# Mutating a minibinder against a BON domain-containing protein

The target is a BON domain-containing protein from Devosia pacifica.

Target sequence: MRGGQPEKCISSRERAMRDMVMSAVRSKIARDRLRCDQVIISGRPMLTKYRERILRGEFENISLRRSILIADAVGVQIDLQVAA

Starting binder sequence: GKLTEEEAVDELEREFKKFKSAGYVKDPIEFALYVLEEAKDDPDEDVEIARVAVRVLKRNGVPKSRIKEAADEFGEMIKSDKLKKALKKAVNS

Folding the sequences together gives this model.
């Protein structure tokens, strides 16, 4: 069944977590002036176009899973805390 | 902002040369496939990248038959009709 425009379907909580992670990633890249060859994802440096998208704050097409992989690559520590 | 297509080709070719020099890819086809693999999750925004990647291959002397072979193999792995069409068009132009 094909309808209207394609949509990215993620929960609002998942989006919020992705945005938190990617905001930290953006800040780390900017603060430390990380080059693409210092951000290794799956054995290869980050492409320039994606580094520039991150610096512009363009996160729409980055899943939470991928944001965690990028965070690991740039050295952003993520600690999950579950409130009781 | 936005790069012209020629500027995008120049930028991607410089990136290929850096990748190859550092040993991340052995040839321009491997580099182009990596670029396309990174784009396939958002093909509506990255249809231009198919044209740009094919132009980098051509600049690096890759024969059209080898470009077509690689594009056909990659096209079988993606679901986006837009990206498939853009890739075929870029190869044949």
């Amino acid at each position: 069944m094909r309808g209207g425009q394609p949509e990215k379907c993620i929960s609002s909580r998942e989006r919020a977590m992705r945005d938190m992670v990617m905001s930290a990633v953006r800040s780390k890249i900017a603060r430390d002036r990380l080059r693409c060859d210092q951000v290794i994802i799956s054995g290869r440096p980050m492409l320039t176009k994606y580094r520039e998208r991150i610096l512009r704050g363009e996160f729409e097409n980055i899943s939470l899973r991928r944001s965690i992989l990028i965070a690991d690559a740039v050295g952003v520590q993520i600690d999950l805390q579950v409130a009781a | 902002g936005k790069l012209t297509e020629e500027e995008a080709v120049d930028e991607l070719e410089r990136e290929f040369k850096k990748f190859k020099s550092a040993g991340y890819v052995k040839d321009p086809i491997e580099f182009a496939l990596y670029v396309l693999e990174e784009a396939k999750d958002d093909p509506d925004e990255d249809v231009e990248i198919a044209r740009v990647a094919v132009r980098v291959l051509k600049r690096n002397g890759v024969p059209k038959s080898r470009i077509k072979e690689a594009a056909d193999e990659f096209g079988e792995m993606i679901k986006s009709d837009k990206l498939k069409k853009a890739l075929k068009k870029a190869v044949n132009s």

All structures here are computed models, and the binding outcomes drawn from them are predictions rather than measurements.

## Design 1: D44L

Q: Binder loop residue D44 has no steady contact with the target. True or false: D44L strengthens predicted binding.

A: False; predicted binding is essentially unchanged. L44 rests against target N61, but binder D41 loses its backbone hydrogen bond to target K8, perhaps an even trade. The starting design remains the parent, the best so far and the base for further mutations.

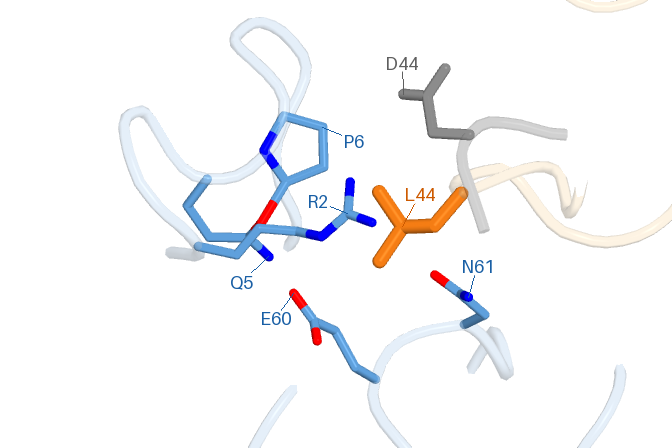
D44L near target E60 and N61, with the old side chain gray, the new one orange and target residues blue. These views use one predicted model apiece and draw its polar contacts as dashes; some don't hold up in repeat predictions, and the text doesn't count them.

## Design 2: E11Y and D42G

Q: Binder E11, in helix 1, grazes target T48, while loop residue D42 packs against and hydrogen-bonds to target N61. Is E11Y with D42G an upgrade?

A: No, a predicted downgrade. No reliable pose emerges. Glycine removes a contacting side chain and may loosen the loop, but either mutation could be responsible.

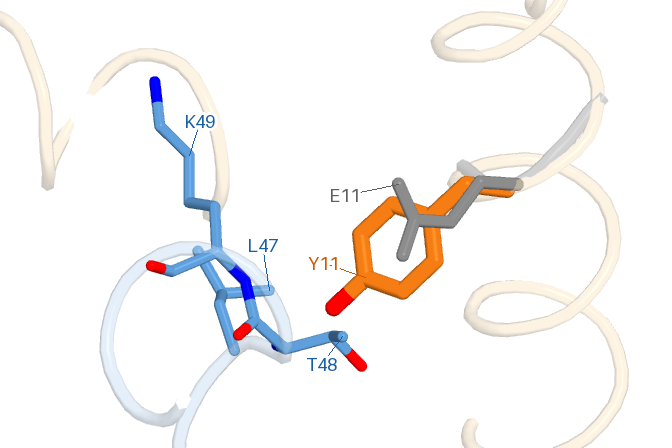
E11Y laid onto the parent's pose, beside target L47, T48 and K49.

## Design 3: Y34V and I49E

Q: Binder Y34, in helix 2, lies against target R44 and L47 and hydrogen-bonds to the P45 backbone. Binder I49, in helix 3, brushes target K49. Is the Y34V, I49E variant an improvement over the parent?

A: No, it is modelled as a step backward, with an uncertain pose. Valine's modest helix propensity or the new charge at 49 may hurt; their effects cannot be separated.

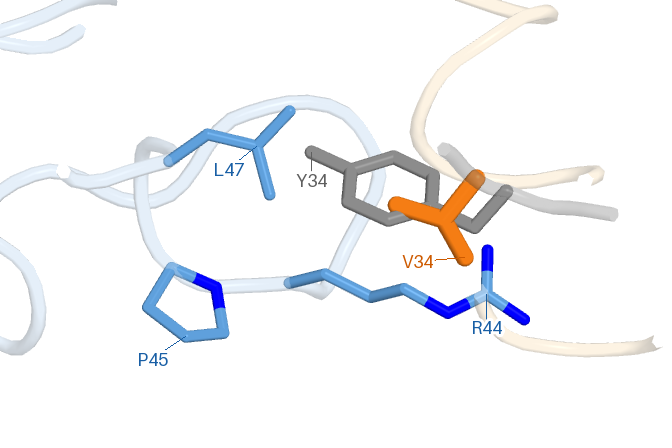
Y34V with target R44, P45 and L47.

## Design 4: E15D

Q: Binder E15, in helix 1, sits against target L47 and T48 and hydrogen-bonds to T48's backbone and side chain. True or false: E15D strengthens predicted binding.

A: True, predicted binding improves greatly, making this the new parent. D15 keeps the same contacts and binder F19 reaches target L47, although backbone hydrogen bonds from binder E38 and D41 to target Y50 and K8 disappear. Aspartate is one carbon shorter, so it may hold T48 with less flexibility and draw the helix closer.

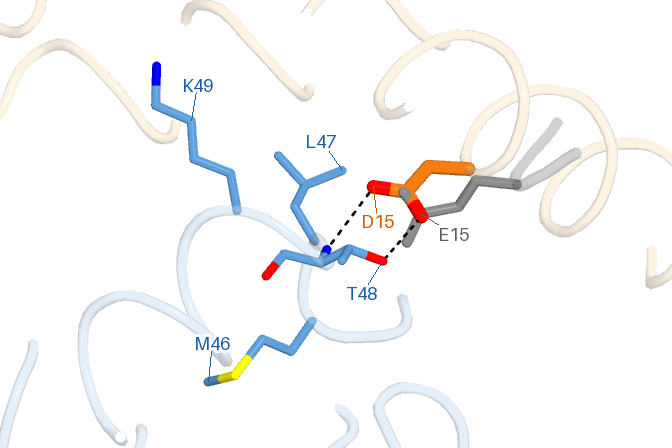
E15D with target M46, L47, T48 and K49.

## Design 5: D15H and D44R

Q: Binder D15 holds target L47 and T48, while binder D44 now skims target E60 and N61. Is D15H with D44R an upgrade?

A: No, a large predicted downgrade. The binder cannot be placed with confidence. A bulky histidine probably cannot reproduce aspartate's hydrogen bonds, though D44R may contribute.

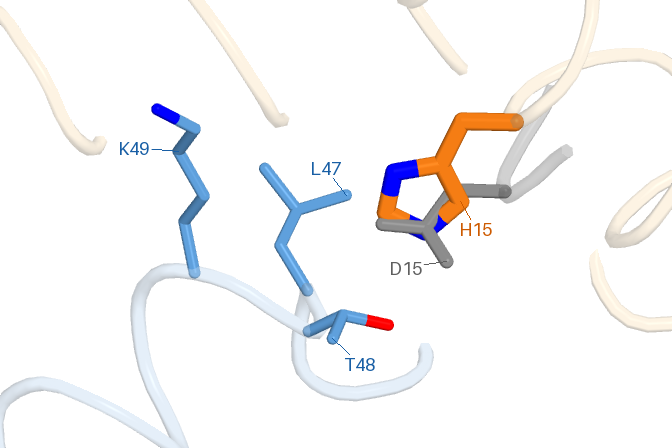
D15H with target L47, T48 and K49.

## Design 6: E30Y and D46Q

Q: Binder E30, in helix 2, forms a salt bridge with target R44, and loop residue D46 pairs with target K49 and R53. Is the E30Y, D46Q variant an improvement over the parent?

A: No, the prediction is a step backward. Neither new residue keeps a steady contact, the pose shifts, and binder Y24 stops packing against target R44. These basic target residues appear to prefer acidic partners, though which mutation costs more is unknown.

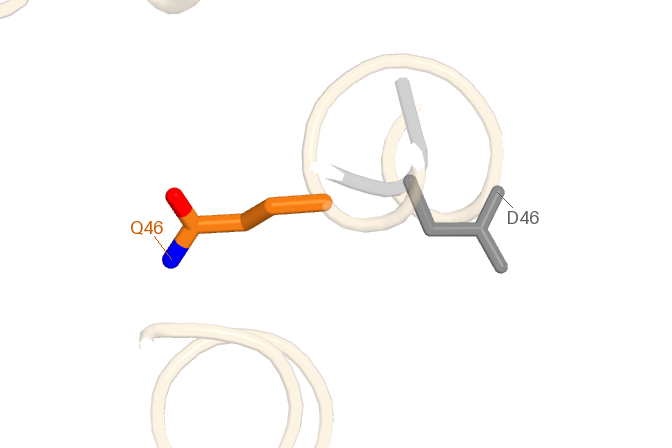
D46Q, with the parent laid onto the new pose and no target residue near enough to draw.

## Design 7: L12P and F31A

Q: Binder L12, in helix 1, grazes target L47, and binder F31, in helix 2, packs against it. True or false: L12P with F31A strengthens predicted binding.

A: False; predicted binding gets much weaker, and no dependable pose is found. Proline tends to break helices and alanine removes a hydrophobic ring, so either could spoil the surface that receives target L47.

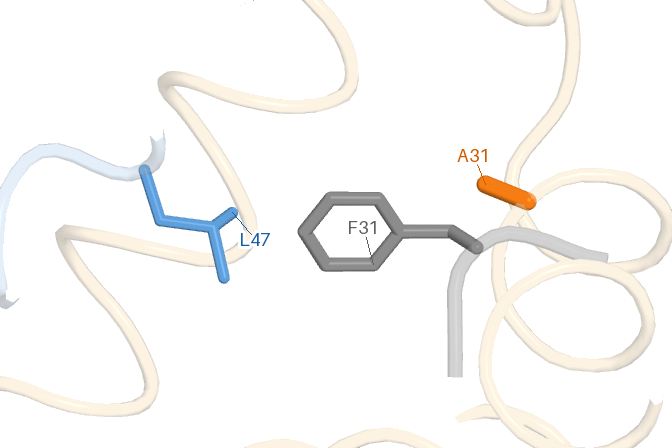
F31A laid onto the parent's pose, beside target L47.

## Design 8: F19W and D44K

Q: Binder F19, in helix 1, lies against target R44, P45 and L47, while binder D44 only skims target E60 and N61. Is F19W with D44K an upgrade?

A: Yes, a predicted upgrade, and both mutations join the parent. W19 keeps the same partners, K44 forms a salt bridge with target E60, and binder K44 and P43 both meet target N61. Binder Y34 loses its hydrogen bond to target P45. The larger ring, the reversed charge or both could explain the gain.

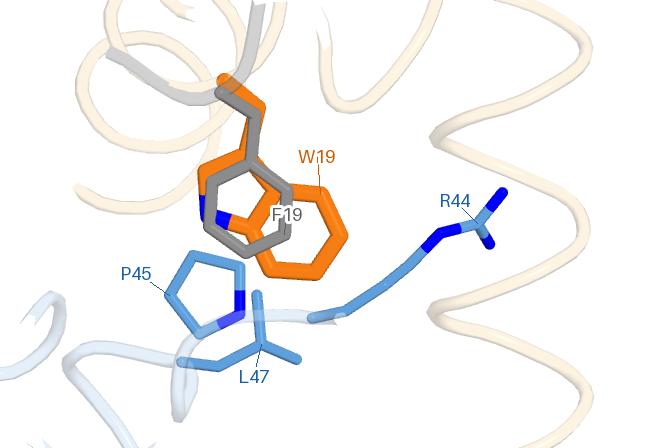
F19W with target R44, P45 and L47.

## Design 9: P43M

Q: Binder loop residue P43 rests on target N61. Is the P43M variant an improvement over the parent?

A: No, it is predicted to be on par. M43 touches target I62 and S63 and makes a backbone-to-backbone hydrogen bond with N61, plausibly using the amide hydrogen that proline lacks. Lost salt bridges from binder E30 and K44 to target R44 and E60 may cancel the benefit.

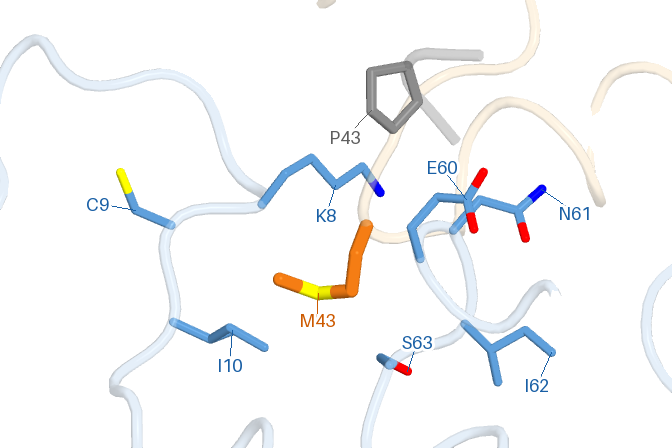
P43M with target I10, N61, I62 and S63, the parent laid onto the new pose.

## Design 10: D15T

Q: Binder D15 touches target L47 and T48 and hydrogen-bonds to the latter. True or false: D15T strengthens predicted binding.

A: False; predicted binding gets far weaker. T15 merely grazes target L47, and the pose shifts. Binder E38 and D41 find new contacts, but F31 leaves target L47, and binder D42 and P43 stop packing against target N61. This single mutation suggests that the carboxylate's hydrogen bonds help position the whole binder.

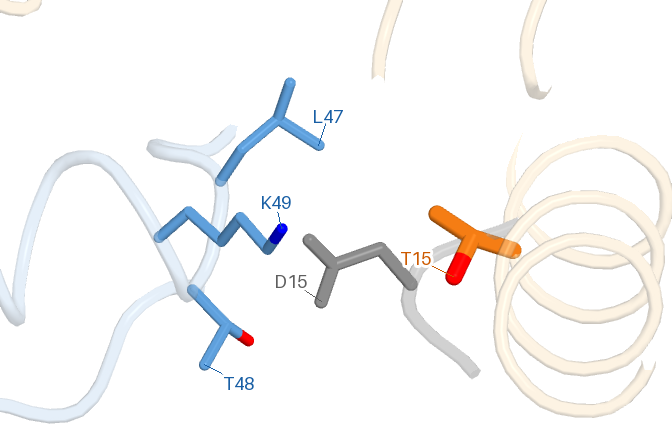
D15T with target L47, T48 and K49.

## Design 11: W19Q

Q: Binder W19 covers target R44, P45 and L47. Is W19Q an upgrade?

A: No, more of a predicted sidegrade. Q19 touches target P45 and hydrogen-bonds to its backbone, perhaps making up for the missing ring. Binder Y24 moves its packing from target R44 to I40, binder D41 pairs with target R65, and binder K44 loses its bridge to target E60.

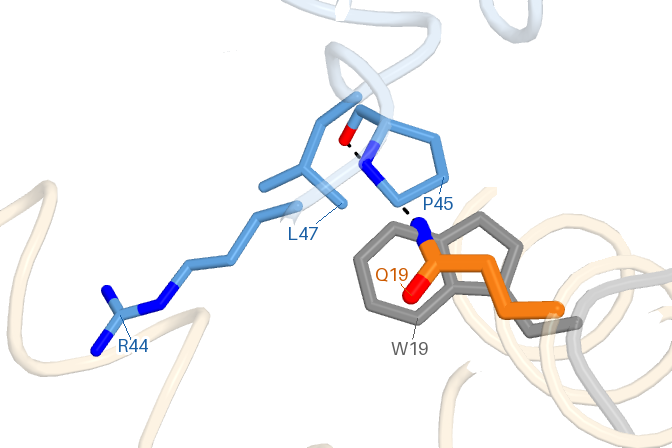
W19Q with target R44, P45 and L47.

## Design 12: D42H

Q: In this parent, binder D42 forms a salt bridge with target R53, besides packing against and hydrogen-bonding to N61. Is the D42H variant an improvement?

A: No, it is a computed step backward. H42 still touches target N61, bonding to its backbone, but the R53 bridge is gone. Binder P43 leaves target N61 and binder K44 unpairs from target E60, while binder E11 reaches target K49. The negative charge probably helps seat this loop.

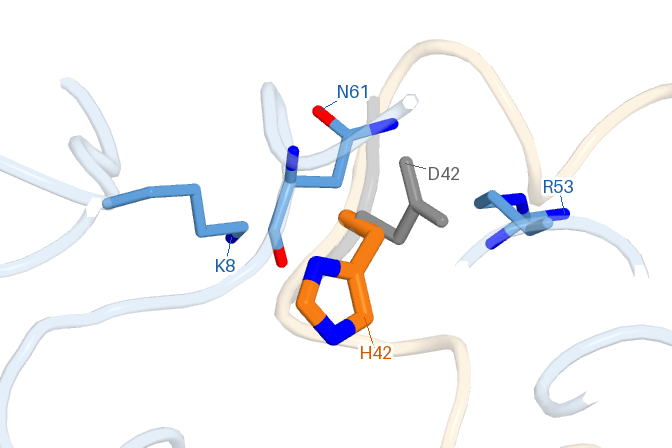
D42H with target K8, R53 and N61.

## Design 13: W19E

Q: Binder W19 lies across target R44, P45 and L47. True or false: W19E strengthens predicted binding.

A: False; predicted binding gets much weaker, with no trustworthy pose. Glutamine is similar in size and is tolerated, which points to charge. Despite nearby target R44, glutamate may be costly to bury against P45 and L47, and it cannot donate a hydrogen bond to a backbone carbonyl.

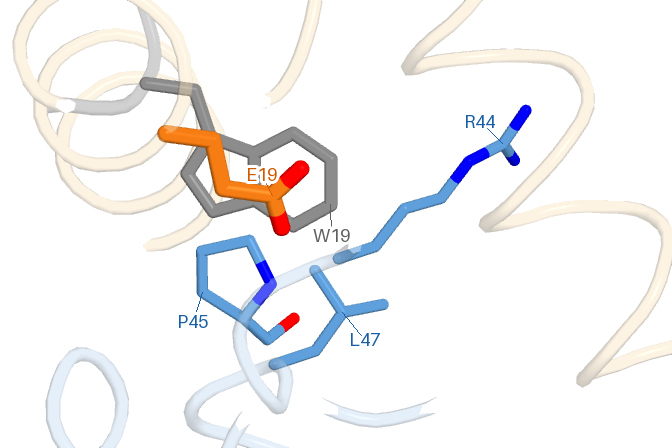
W19E with target R44, P45 and L47.

## Design 14: K2W and E11I

Q: Binder K2, in the N-terminal loop, has no steady target partner, and binder E11 rests on target T48. Is K2W with E11I an upgrade?

A: No, a large predicted downgrade. W2 lies against target K49, E52, R53 and R56, and binder I11 still meets target T48. The pose shifts, and binder P43 leaves target N61. The contacts do not explain so large a drop.

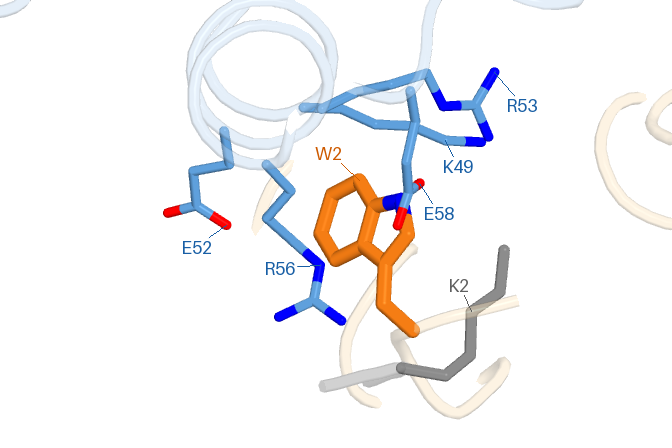
K2W with target K49, E52, R53 and R56.

## Design 15: L12R and F31L

Q: Binder L12 brushes target L47, and binder F31 presses against it. Is the L12R, F31L variant an improvement over the parent?

A: No, it is modelled as a big step backward, and the pose is unresolved. Arginine may put charge into a hydrophobic spot, and leucine may underfill the ring's space.

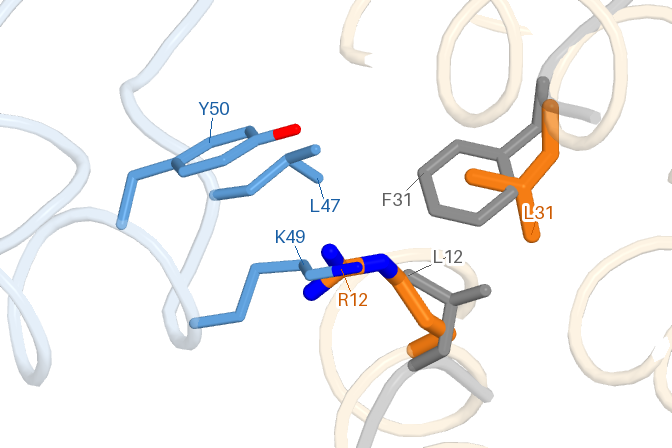
L12R and F31L laid onto the parent's pose, beside target L47, K49 and Y50.

## Design 16: A39V

Q: Binder A39, in helix 2, just reaches target Y50. True or false: A39V strengthens predicted binding.

A: False; predicted binding is essentially unchanged. The larger V39 packs against target Y50, while binder K44 loses its bridge to target E60. The extra packing seems to bring little net benefit.

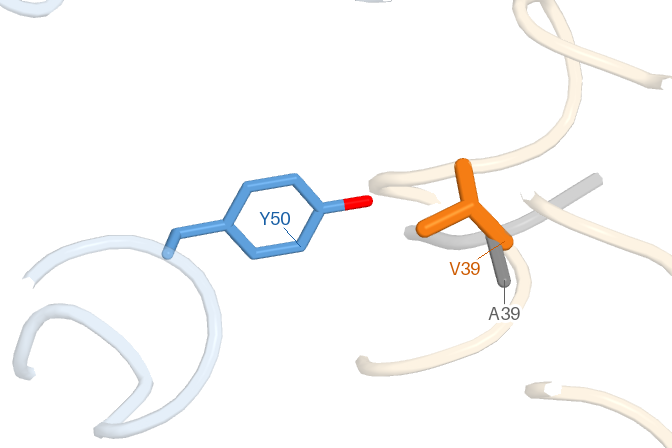
A39V with target Y50.

## Design 17: L12R and W19L

Q: Binder L12 grazes target L47, and binder W19 covers target R44, P45 and L47. Is L12R with W19L an upgrade?

A: No, a large predicted downgrade, without a reliable pose. L12R is shared with design 15 and so is a suspect, but it is never tested alone, and leucine may also suit position 19 poorly.

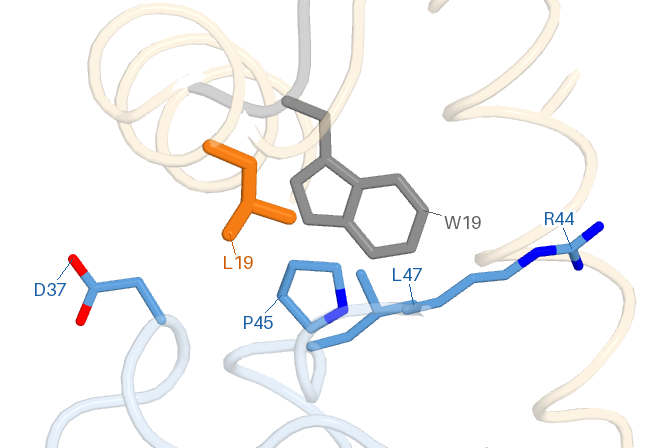
W19L with target D37, R44, P45 and L47.

## Design 18: Y34A and P43L

Q: Binder Y34 now packs only against target R44, and binder P43 rests on target N61. Is the Y34A, P43L variant an improvement over the parent?

A: Yes, a predicted improvement, and both mutations are kept. A34 still touches target R44, suggesting that the ring is dispensable here. L43 nestles against target I10, N61, I62 and S63 and bonds backbone to backbone with N61, while binder K44 loses its bridge to target E60. Leucine's broader packing may help, but neither mutation is tested alone.

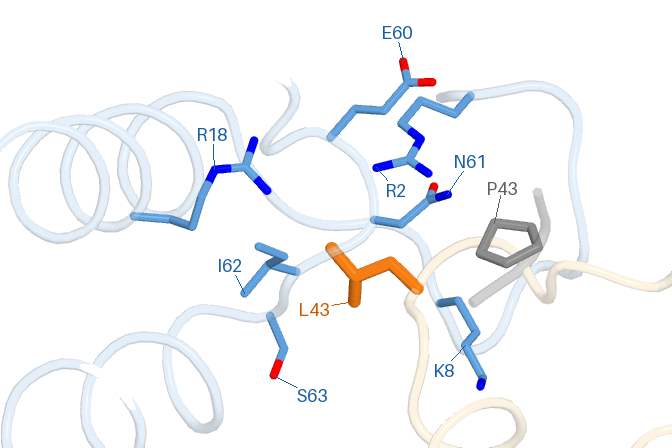
P43L with target N61, I62 and S63, the parent laid onto the new pose.

## What this target wants from a binder

Design 18 is the best overall, with far better predicted binding than the start. It carries E15D, F19W, Y34A, P43L and D44K.

Final binder sequence: GKLTEEEAVDELERDFKKWKSAGYVKDPIEFALAVLEEAKDDLKEDVEIARVAVRVLKRNGVPKSRIKEAADEFGEMIKSDKLKKALKKAVNS

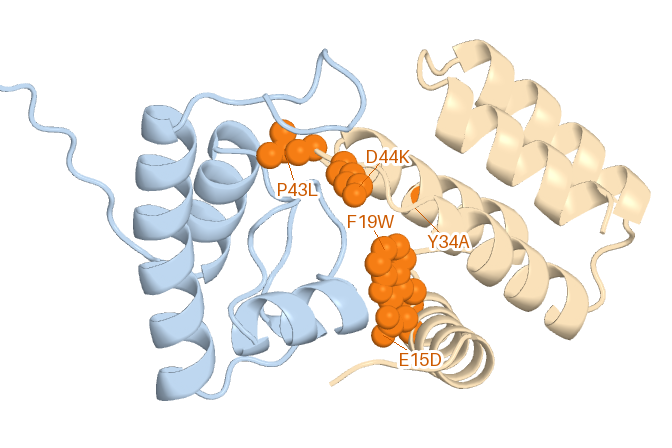
The whole final complex, with the target pale blue, the binder pale orange and side chains that differ from the start as orange spheres.

The predictions favor aspartate at binder position 15, hydrogen-bonded to target T48. It is the only gain traced to a single mutation; glutamate and threonine both do far worse. Next to it, they favor a hydrophobic seat for target L47, formed by binder W19, F31 and V35. Position 19 also meets target P45 and accepts an aromatic ring or neutral glutamine, but not glutamate.

Around this center, the models favor acids at binder positions 30, 42 and 46, facing a basic target surface that includes R44, K49 and R53. The best design also sets binder L43 against target I10 and N61 to S63, with a small alanine at binder position 34. The salt bridge from binder K44 to target E60 appears optional.

The predictions argue against removing those acids, and against the variants that put proline or arginine at binder position 12 or shrink F31, though most of this evidence comes from paired mutations. Added contact alone, as with P43M or A39V, brings no predicted gain, and every design in which the pose is seen to shift fares worse.